# Designing a minibinder against Dyadobacter SecB

The target is the protein-export chaperone SecB from Dyadobacter, possibly a single domain of it: MASFRIKKVFLVESTFKLDPSVNPGESVEFTLEVVMTNRQTVDETMIISVEVNVNGFGADRIDLLQMAVRMDGLFDLESDLPGPNEDYLANVNAPAIIYPFIREHIASITAKSGIEAILLPPFNFVEQYQKMQERIDAEGEK

The starting design is an 89-residue minibinder: MKIDLSDLDLDPEFPFNFAGLSPEEAGDFVRQMIEFYKENLSLSYFKNMSDEDIEEIVEQAESLDDEELDKFFYNLFMKIDEQLEELSQ

Modelled complex:
């Protein structure tokens, strides 16, 4: 019996805007922001959302590329594993399952564009989770 | 097909934790994840897996202790990274 089941990963948002002045095959530097949220429906389905924001730039051009991609994952939660394991699965393992779809999507879209394809780096969801917990603890000190 | 466990250096920047799963739970999760990627993620590594390949990988996961499972999942996700790098070339 699994701790939760993977039901679906689907695209919610995909925006791509490339400055038409870019040179064919140009390599673009970029910044990456990864934002995660989760919520549970009435039927105990868990929805994990991973949103990625990419801003591309070069030399003296600061807005060469703007991408936003959000994908949602639907997961059924098995009630036999409550508490810390459930929280960890929702904030680490589930986002880790979703992220490769976003990486593939961005690589595919940028490969079809005028620039050198962008492959997002691996993302450390464990570190992200630890940072989130540290911030919650600091706020709770008040 | 088997996931290579000889890579003993876990990358602390890409760890995840499935510790505490029973053998049956580990196998079930691995099966559903691989079948999900095979159906939904356009990477040849998963697309080319036969049903027999999947069964062998599931049986492997069912035989692993917690430390070996961590290495197993790490190396499975590294296959994704390798495939994505091939797409970007």
């Amino acid at each position: 019996m699994a701790s939760f089941r993977i039901k679906k990963v689907f695209l919610v948002e995909s925006t791509f805007k490339l400055d038409p002045s870019v040179n064919p095959g140009e390599s673009v530097e970029f910044t990456l922001e990864v934002v995660m949220t989760n919520r549970q429906t009435v039927d105990e389905t868990m929805i994990i959302s991973v949103e990625v924001n990419v801003n591309g730039f070069g030399a003296d051009r600061i807005d060469l590329l703007q991408m936003a991609v959000r994908m949602d994952g639907l997961f059924d939660l098995e009630s036999d594993l409550p508490g810390p394991n459930e929280d960890y699965l929702a904030n680490v393992n589930a986002p880790a399952i979703i992220y490769p779809f976003i990486r593939e999507h961005i690589a595919s879209i940028t490969a079809k564009s005028g620039i050198e394809a962008i492959l997002l780096p691996p993302f450390n969801f464990v570190e992200q989770y630890q940072k989130m917990q540290e911030r919650i603890d600091a706020e709770g000190e008040k | 097909m088997k996931i290579d466990l000889s890579d003993l250096d876990l990358d602390p920047e890409f760890p995840f934790n499935f510790a505490g799963l029973s053998p049956e739970e580990a196998g079930d999760f691995v099966r559903q994840m691989i079948e999900f990627y095979k159906e939904n993620l356009s990477l040849s590594y998963f697309k080319n897996m036969s049903d027999e390949d999947i069964e062998e990988i599931v049986e492997q996961a069912e035989s692993l202790d917690d430390e070996e499972l961590d290495k197993f999942f790490y190396n499975l996700f590294m296959k994704i990274d390798e495939q994505l790098e091939e797409l970007s070339q």

The site combines a strand near the target's N-terminus (F4 to V9), a helical surface running from nonpolar I97, P100 and F101 to charged R103 and E104, and loop residues including L119. The binder's helix 1 covers the strand and the target's I97 and F101, while its helix 4 lies across the target's P100, R103, E104 and L119.

All structures and binding outcomes here are computed, not measured. Each round alters the current lead, the best design so far, and is compared with it.

Round 1. For G20N with S88Y, predicted binding to the target is much higher. Binder position 20, in a loop, has no lasting contact before or after. On helix 4, the serine touches the target's L119, whereas the tyrosine lies against its A107, S108 and A111 and hydrogen-bonds to its E104. A ring suits a surface of such small side chains, so the tyrosine is the likelier contributor, although it is not tested alone. Both changes are kept.

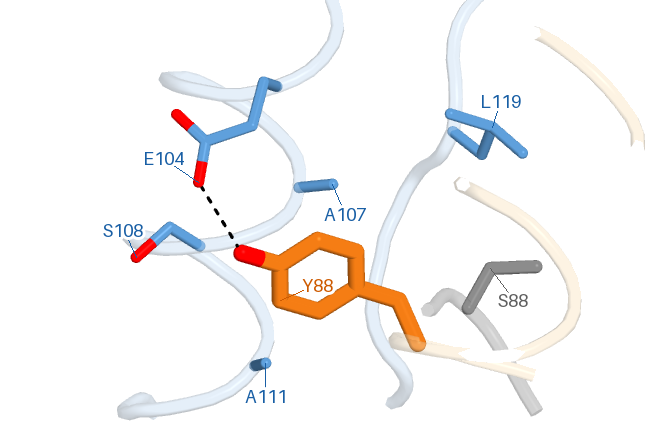
S88Y with the old side chain in gray, the new one in orange, and target E104, A107, S108, A111 and L119 in blue. Each close-up shows one of several predicted models, with close polar atoms joined by dashes; only those that persist from model to model count as bonds in the text.

Round 2. Following F29N with I80F, the binder is predicted to bind far more weakly. In the current lead, F29 on helix 1 covers the target's F4, N93 and I97, and I80 on helix 4 rests on the target's P100. The variant cannot be placed reliably, so its contacts are unknown. A polar amide may suit the first patch poorly, or a rigid ring may crowd the second. Neither change is kept.

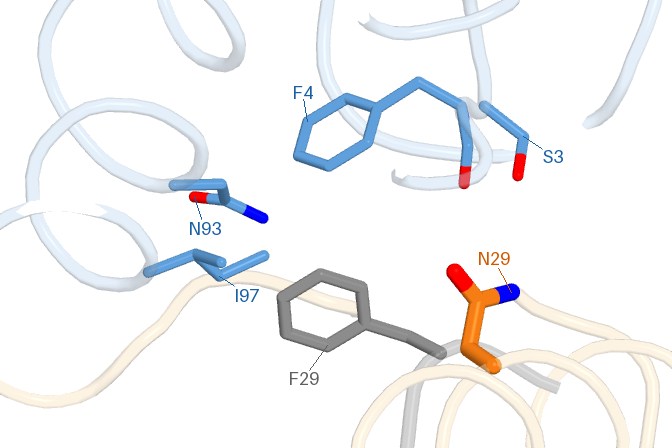
F29N with target S3, F4, N93 and I97.

Round 3. Against the current lead, F14M with Y37K is predicted to give a much poorer binder. The binder's loop residue F14 touches the target's P122 and F123. Its Y37, on helix 1, lies against the target's I97 and F101 and hydrogen-bonds to the I97 backbone. Again no trustworthy pose emerges. Lysine plausibly fares badly because it brings a charge to a nonpolar patch, though methionine may contribute. The lead stands.

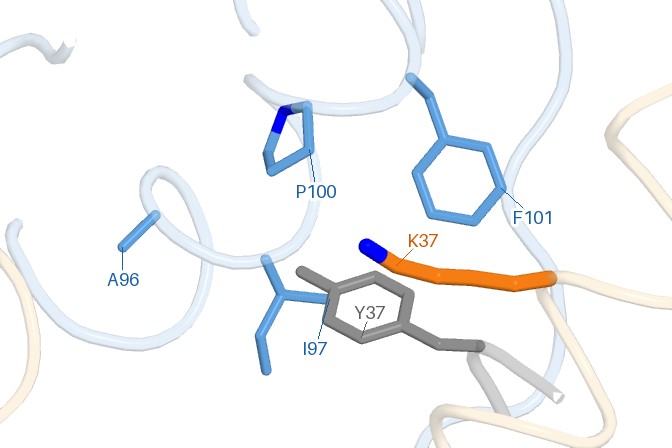
Y37K with target A96, I97, P100 and F101.

Round 4. For D81E with L84Y, both on helix 4, predicted binding is much lower. The longer E81 still touches the target's R103 and reaches its P122, but loses the salt bridge to R103. Y84 gives up the leucine's contact with that arginine, keeps the target's E104 and L119, and hydrogen-bonds to its P100 backbone. That new bond seemingly cannot make up for the disruption around R103. Both changes are dropped.

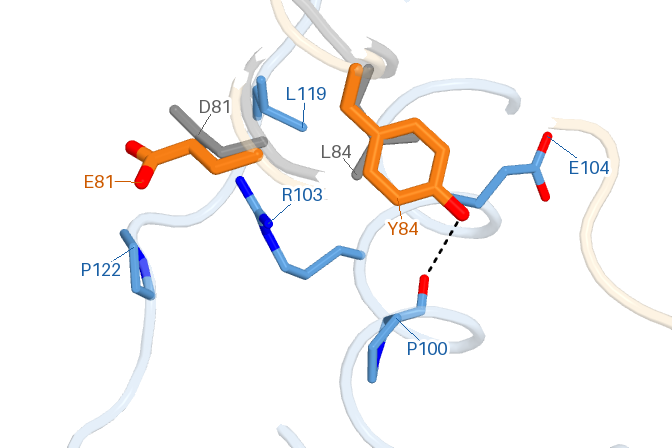
L84Y and D81E with target P100, R103, E104, L119 and P122.

Round 5. Following D81E with Y88W, the binder is expected to bind far more weakly. E81 now touches only the target's P122. W88 covers the target's A107, S108 and A111 as tyrosine does, but lacks the hydroxyl and loses the hydrogen bond to its E104. Both glutamate variants lose the salt bridge, suggesting that aspartate's shorter reach fits better, though either lost bond could matter here. The lead is unchanged.

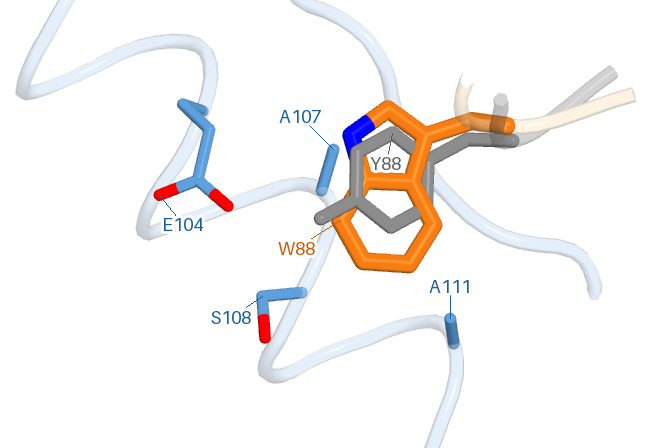
Y88W with target E104, A107, S108 and A111.

Round 6. Against the current lead, D28H with F36V is predicted to leave binding about the same. On helix 1, D28 only grazes the target's S3, while H28 touches its A2 and hydrogen-bonds to its F4 backbone, a bond the binder's Q32 loses. V36 holds the target's I6 and F101 but releases its K8 and V9. Gains and losses may cancel, or both may be minor. Neither change is adopted.

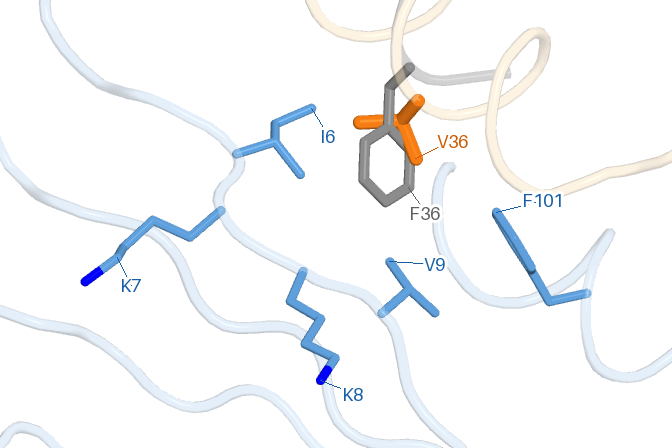
F36V with target I6, K7, K8, V9 and F101.

Round 7. For P15T with Y37H, computed binding is much lower. In the binder's loop, threonine loses the proline's contact with the target's N124. H37 still meets the target's F101 but neither touches nor hydrogen-bonds to its I97, and the binder's Q32 loses its bond to the target's F4. Histidine is shorter than tyrosine and probably cannot span this patch, although losing proline may also loosen the loop. Both are discarded.

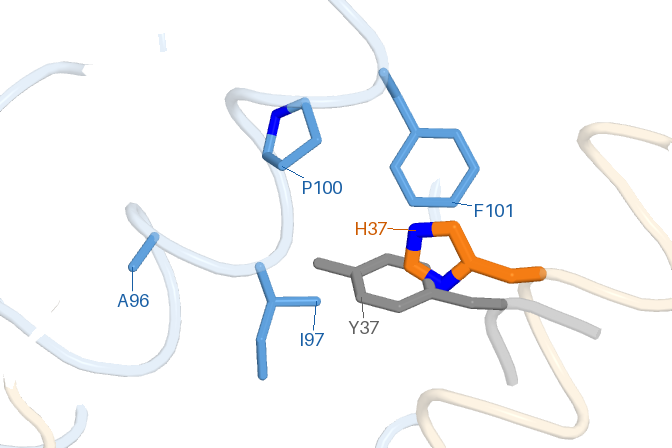
Y37H with target A96, I97, P100 and F101.

Round 8. Following E25D with N40G, the binder is predicted to bind more weakly. Both changes shorten side chains: D25 on helix 1 only skims the target's M1, and G40 in the following loop scarcely reaches its F101. The binder's Y37 and L41 gain contact with the target's P100, apparently without compensating. Glycine may also make the loop too flexible. The lead stays.

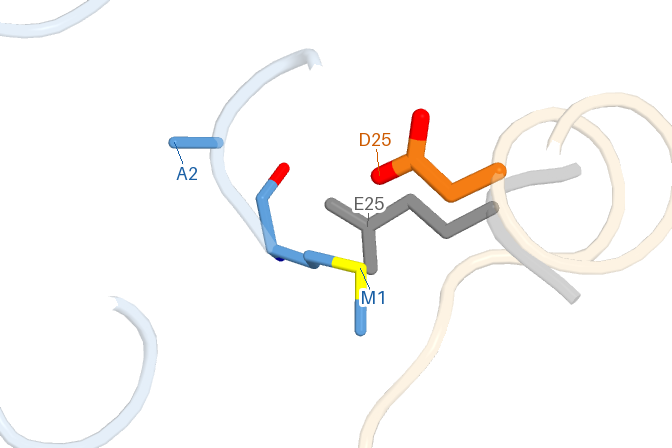
E25D with target M1 and A2.

Round 9. Against the current lead, F16Y with Y88A is predicted to make a poorer binder. Loop position 16 makes only glancing contacts with either ring. Alanine at binder position 88 loses the hydrogen bond to the target's E104 and the cover over its A107, S108 and A111, merely brushing its A117 and L119. That is the likelier cause, and it agrees with round 1. Neither change is retained.

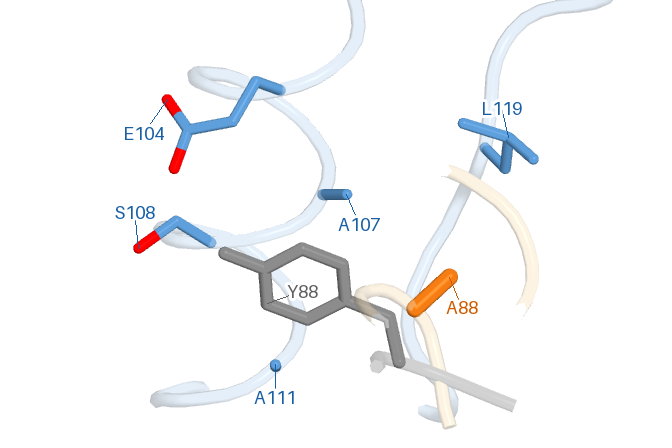
Y88A with target E104, A107, S108, A111 and L119.

Round 10. For F18Y with F36D, predicted binding is much lower. The binder's loop residue 18 leaves the target's N93 and only grazes its A96. Where F36 spans the target's I6, K8, V9 and F101, aspartate touches just I6. A carboxylate is costly to strip of water beside nonpolar residues, which could explain why this pair fares worse than the one containing valine. Both changes are set aside.

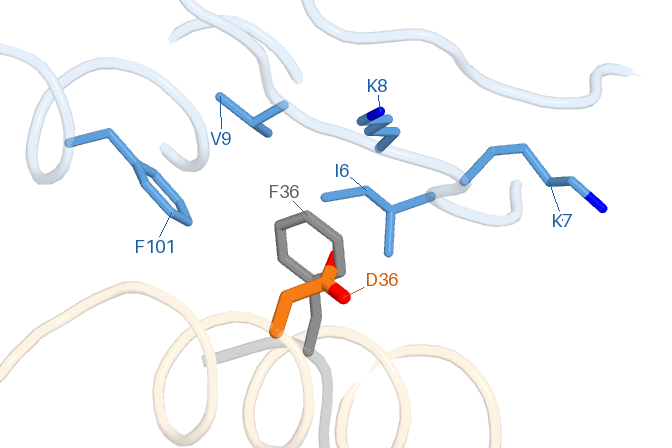
F36D with target I6, K7, K8, V9 and F101.

Round 11. Following F16M with Y37V, the binder is expected to bind more weakly. M16, like the phenylalanine, only brushes the target. V37 has no persistent contact, giving up the target's I97 and F101 and the backbone hydrogen bond. Alongside the lysine and histidine variants, this suggests that the position needs tyrosine's reach and hydroxyl, and that being nonpolar is not enough. The lead holds.

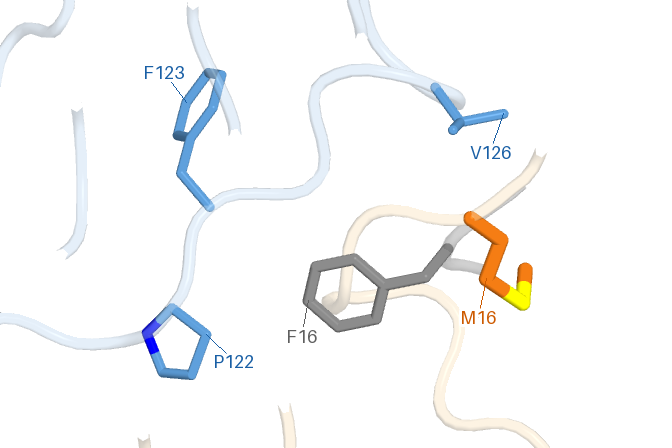
F16M with target P122, F123 and V126.

Round 12. Against the current lead, F29L with M33L is predicted to give a better binder. L29 keeps the target's F4 but releases its N93 and I97. One turn along helix 1, where methionine hardly reaches the target's I6, L33 settles against both I6 and I97. The leucines seem to share out this nonpolar surface more effectively, though their separate effects are unknown. Both join the lead.

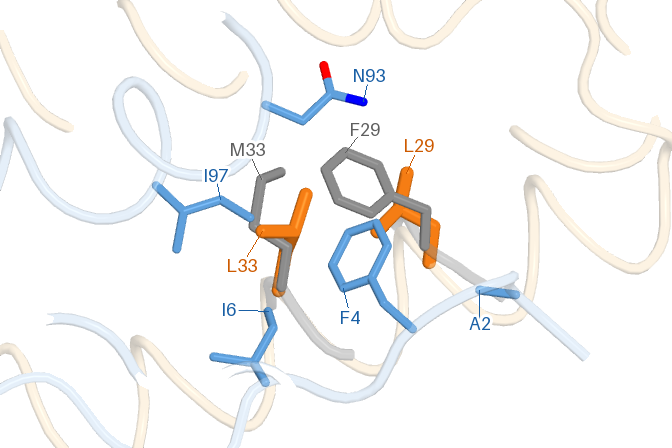
F29L and M33L with target A2, F4, I6, N93 and I97.

Round 13. For F18N with L21M, predicted binding is higher. N18 loses the phenylalanine's contact with the target's N93, and loop position 21 has no lasting contact with either residue. Meanwhile, the binder's unchanged F16 now lies against the target's N93 and I97. The benefit may therefore be indirect, with the loop rearranging to let another ring reach the target. Both changes are carried forward.

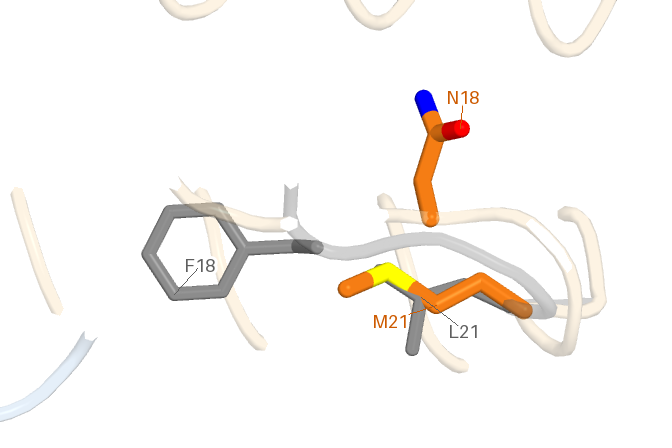
F18N and L21M, with the old binder laid onto the new pose and no target residue near enough to draw.

Round 14. Following I3L with F36L, the binder is predicted to bind far more weakly. Binder position 3 has no regular contact either way. L36 keeps the target's I6 and F101 but loses its K8 and V9, and the binder's D28 loses the salt bridge it makes in the current lead to the target's R5. A looser hold on the strand is plausible, but valine loses the same neighbors in round 6 without a net penalty, so size alone is no explanation. Both are dropped.

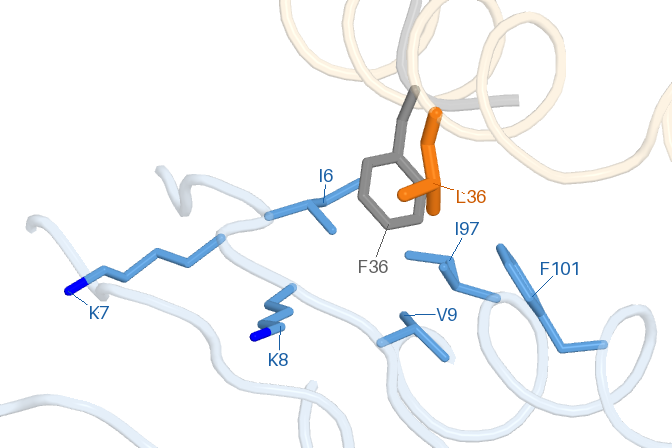
F36L with target I6, K7, K8, V9, I97 and F101.

Round 15. Against the current lead, N17M with F36L is predicted to yield a poorer binder. The pose shifts. Binder loop residue 17 moves from the target's Y88 to its N93 and I97, which the binder's F16 vacates. L36 touches the target's I6, V9 and F101, but not K8. Methionine thus appears to replace existing contacts instead of adding to them, and leucine may again carry a cost. The lead is unchanged.

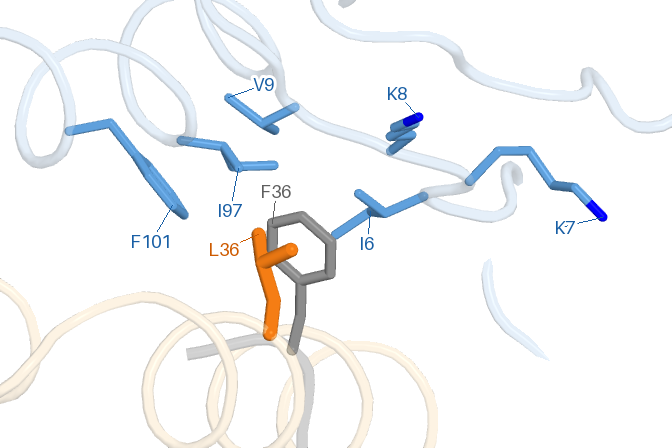
F36L with target I6, K7, K8, V9, I97 and F101.

Round 16. For I3L with E13D, predicted binding is roughly steady. L3 again has no regular contact, and either acid at binder loop position 13 only skims the target's N124. This apparent tolerance of I3L points to F36L as the main cause of the drop in round 14. Neither change is adopted.

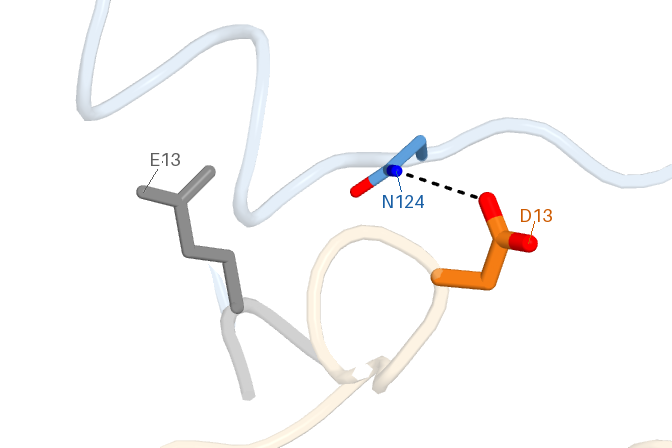
E13D with target N124, the old binder laid onto the new pose.

Round 17. Following P15A with F16A, the binder is expected to bind more weakly. In the current lead, P15 rests against the target's A96 and V126, and F16 against its N93 and I97. A15 only grazes V126, and A16 makes no lasting contact. Methyl groups are probably too small to cover this surface, supporting the idea that the loop now contributes. Both changes are discarded.

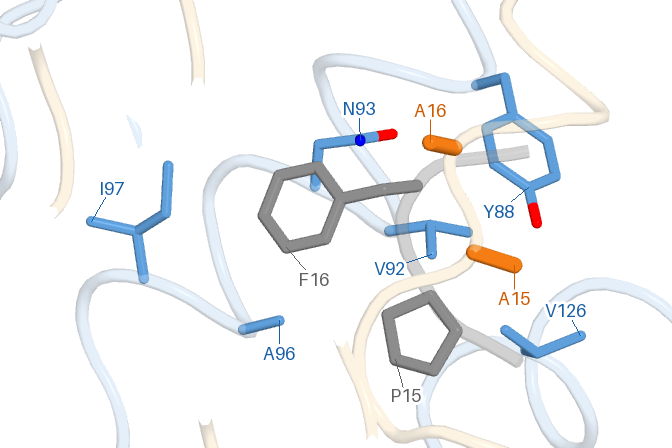
F16A and P15A with target Y88, V92, N93, A96, I97 and V126.

Round 18. Against the current lead, F36Y with L84E is predicted to make a poorer binder. Y36 keeps the ring's contacts and adds a hydrogen bond to the target's V9 backbone. E84 gains a salt bridge to the target's R103, but loses its L119 and sits beside its like-charged E104. Repulsion, lost nonpolar contact or the cost of burying polar groups may outweigh the new bonds. The lead stands.

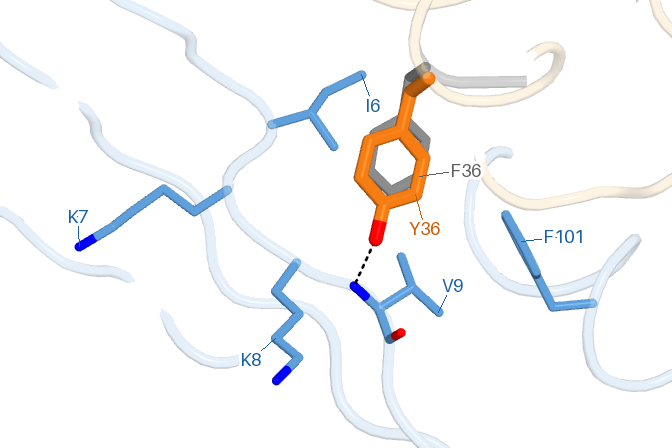
F36Y with target I6, K7, K8, V9 and F101.

Round 19. For I80V with E85D, computed binding is much lower. Both helix 4 residues keep their partners, V80 the target's P100 and D85 its L119, so the contacts do not explain the drop. Valine and aspartate favor helices less than the residues they replace, which might matter. Neither is kept.

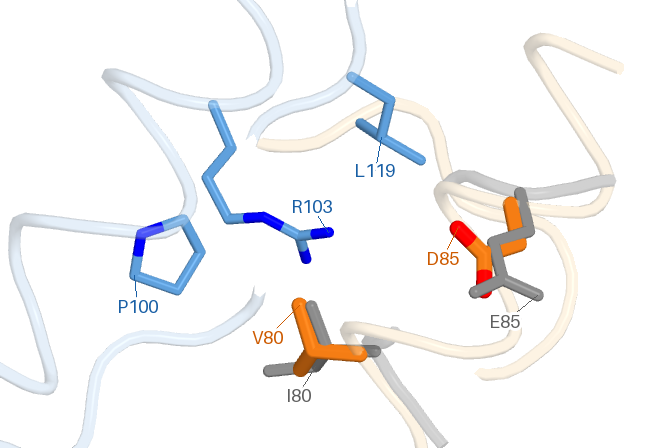
I80V and E85D with target P100, R103 and L119.

The best design comes from round 13 and carries F18N, G20N, L21M, F29L, M33L and S88Y. Its interface is modelled with confidence, and it is predicted to bind far better than the starting design.

Its sequence is: MKIDLSDLDLDPEFPFNNANMSPEEAGDLVRQLIEFYKENLSLSYFKNMSDEDIEEIVEQAESLDDEELDKFFYNLFMKIDEQLEELYQ

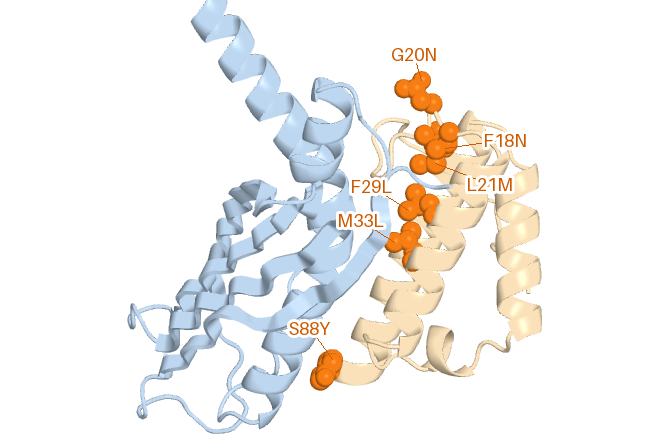
The final complex, with the target in pale blue, the binder in pale orange, and side chains that differ from the start as orange spheres.

The predictions favor a binder that covers the target's nonpolar surface and anchors it with well-placed polar bonds, though every inference here rests on paired changes. On helix 1, they favor leucines at 29 and 33 against the target's F4 and I97, phenylalanine at 36 across its I6, K8, V9 and F101, and tyrosine at 37 bonding to its I97 backbone. The binder's Q32 and D28 secure the target's strand through backbone hydrogen bonds and a salt bridge to R5. In the preceding loop, the binder's P15 and F16 cover the target's A96, V126, N93 and I97.

On helix 4, the predictions favor isoleucine at 80 on the target's P100, aspartate at 81 paired with its R103, and L84 and E85 against its L119. Tyrosine at 88 both covers the target's A107, S108 and A111 and bonds to its E104.

They disfavor charges at binder positions 36 and 37, leucine at 36, any tested replacement for the binder's Y37 or Y88, a longer acid at 81, and trimming the loop's contact residues to alanine. An extra hydrogen bond or salt bridge does not by itself improve predicted binding, especially when an existing contact is lost in exchange.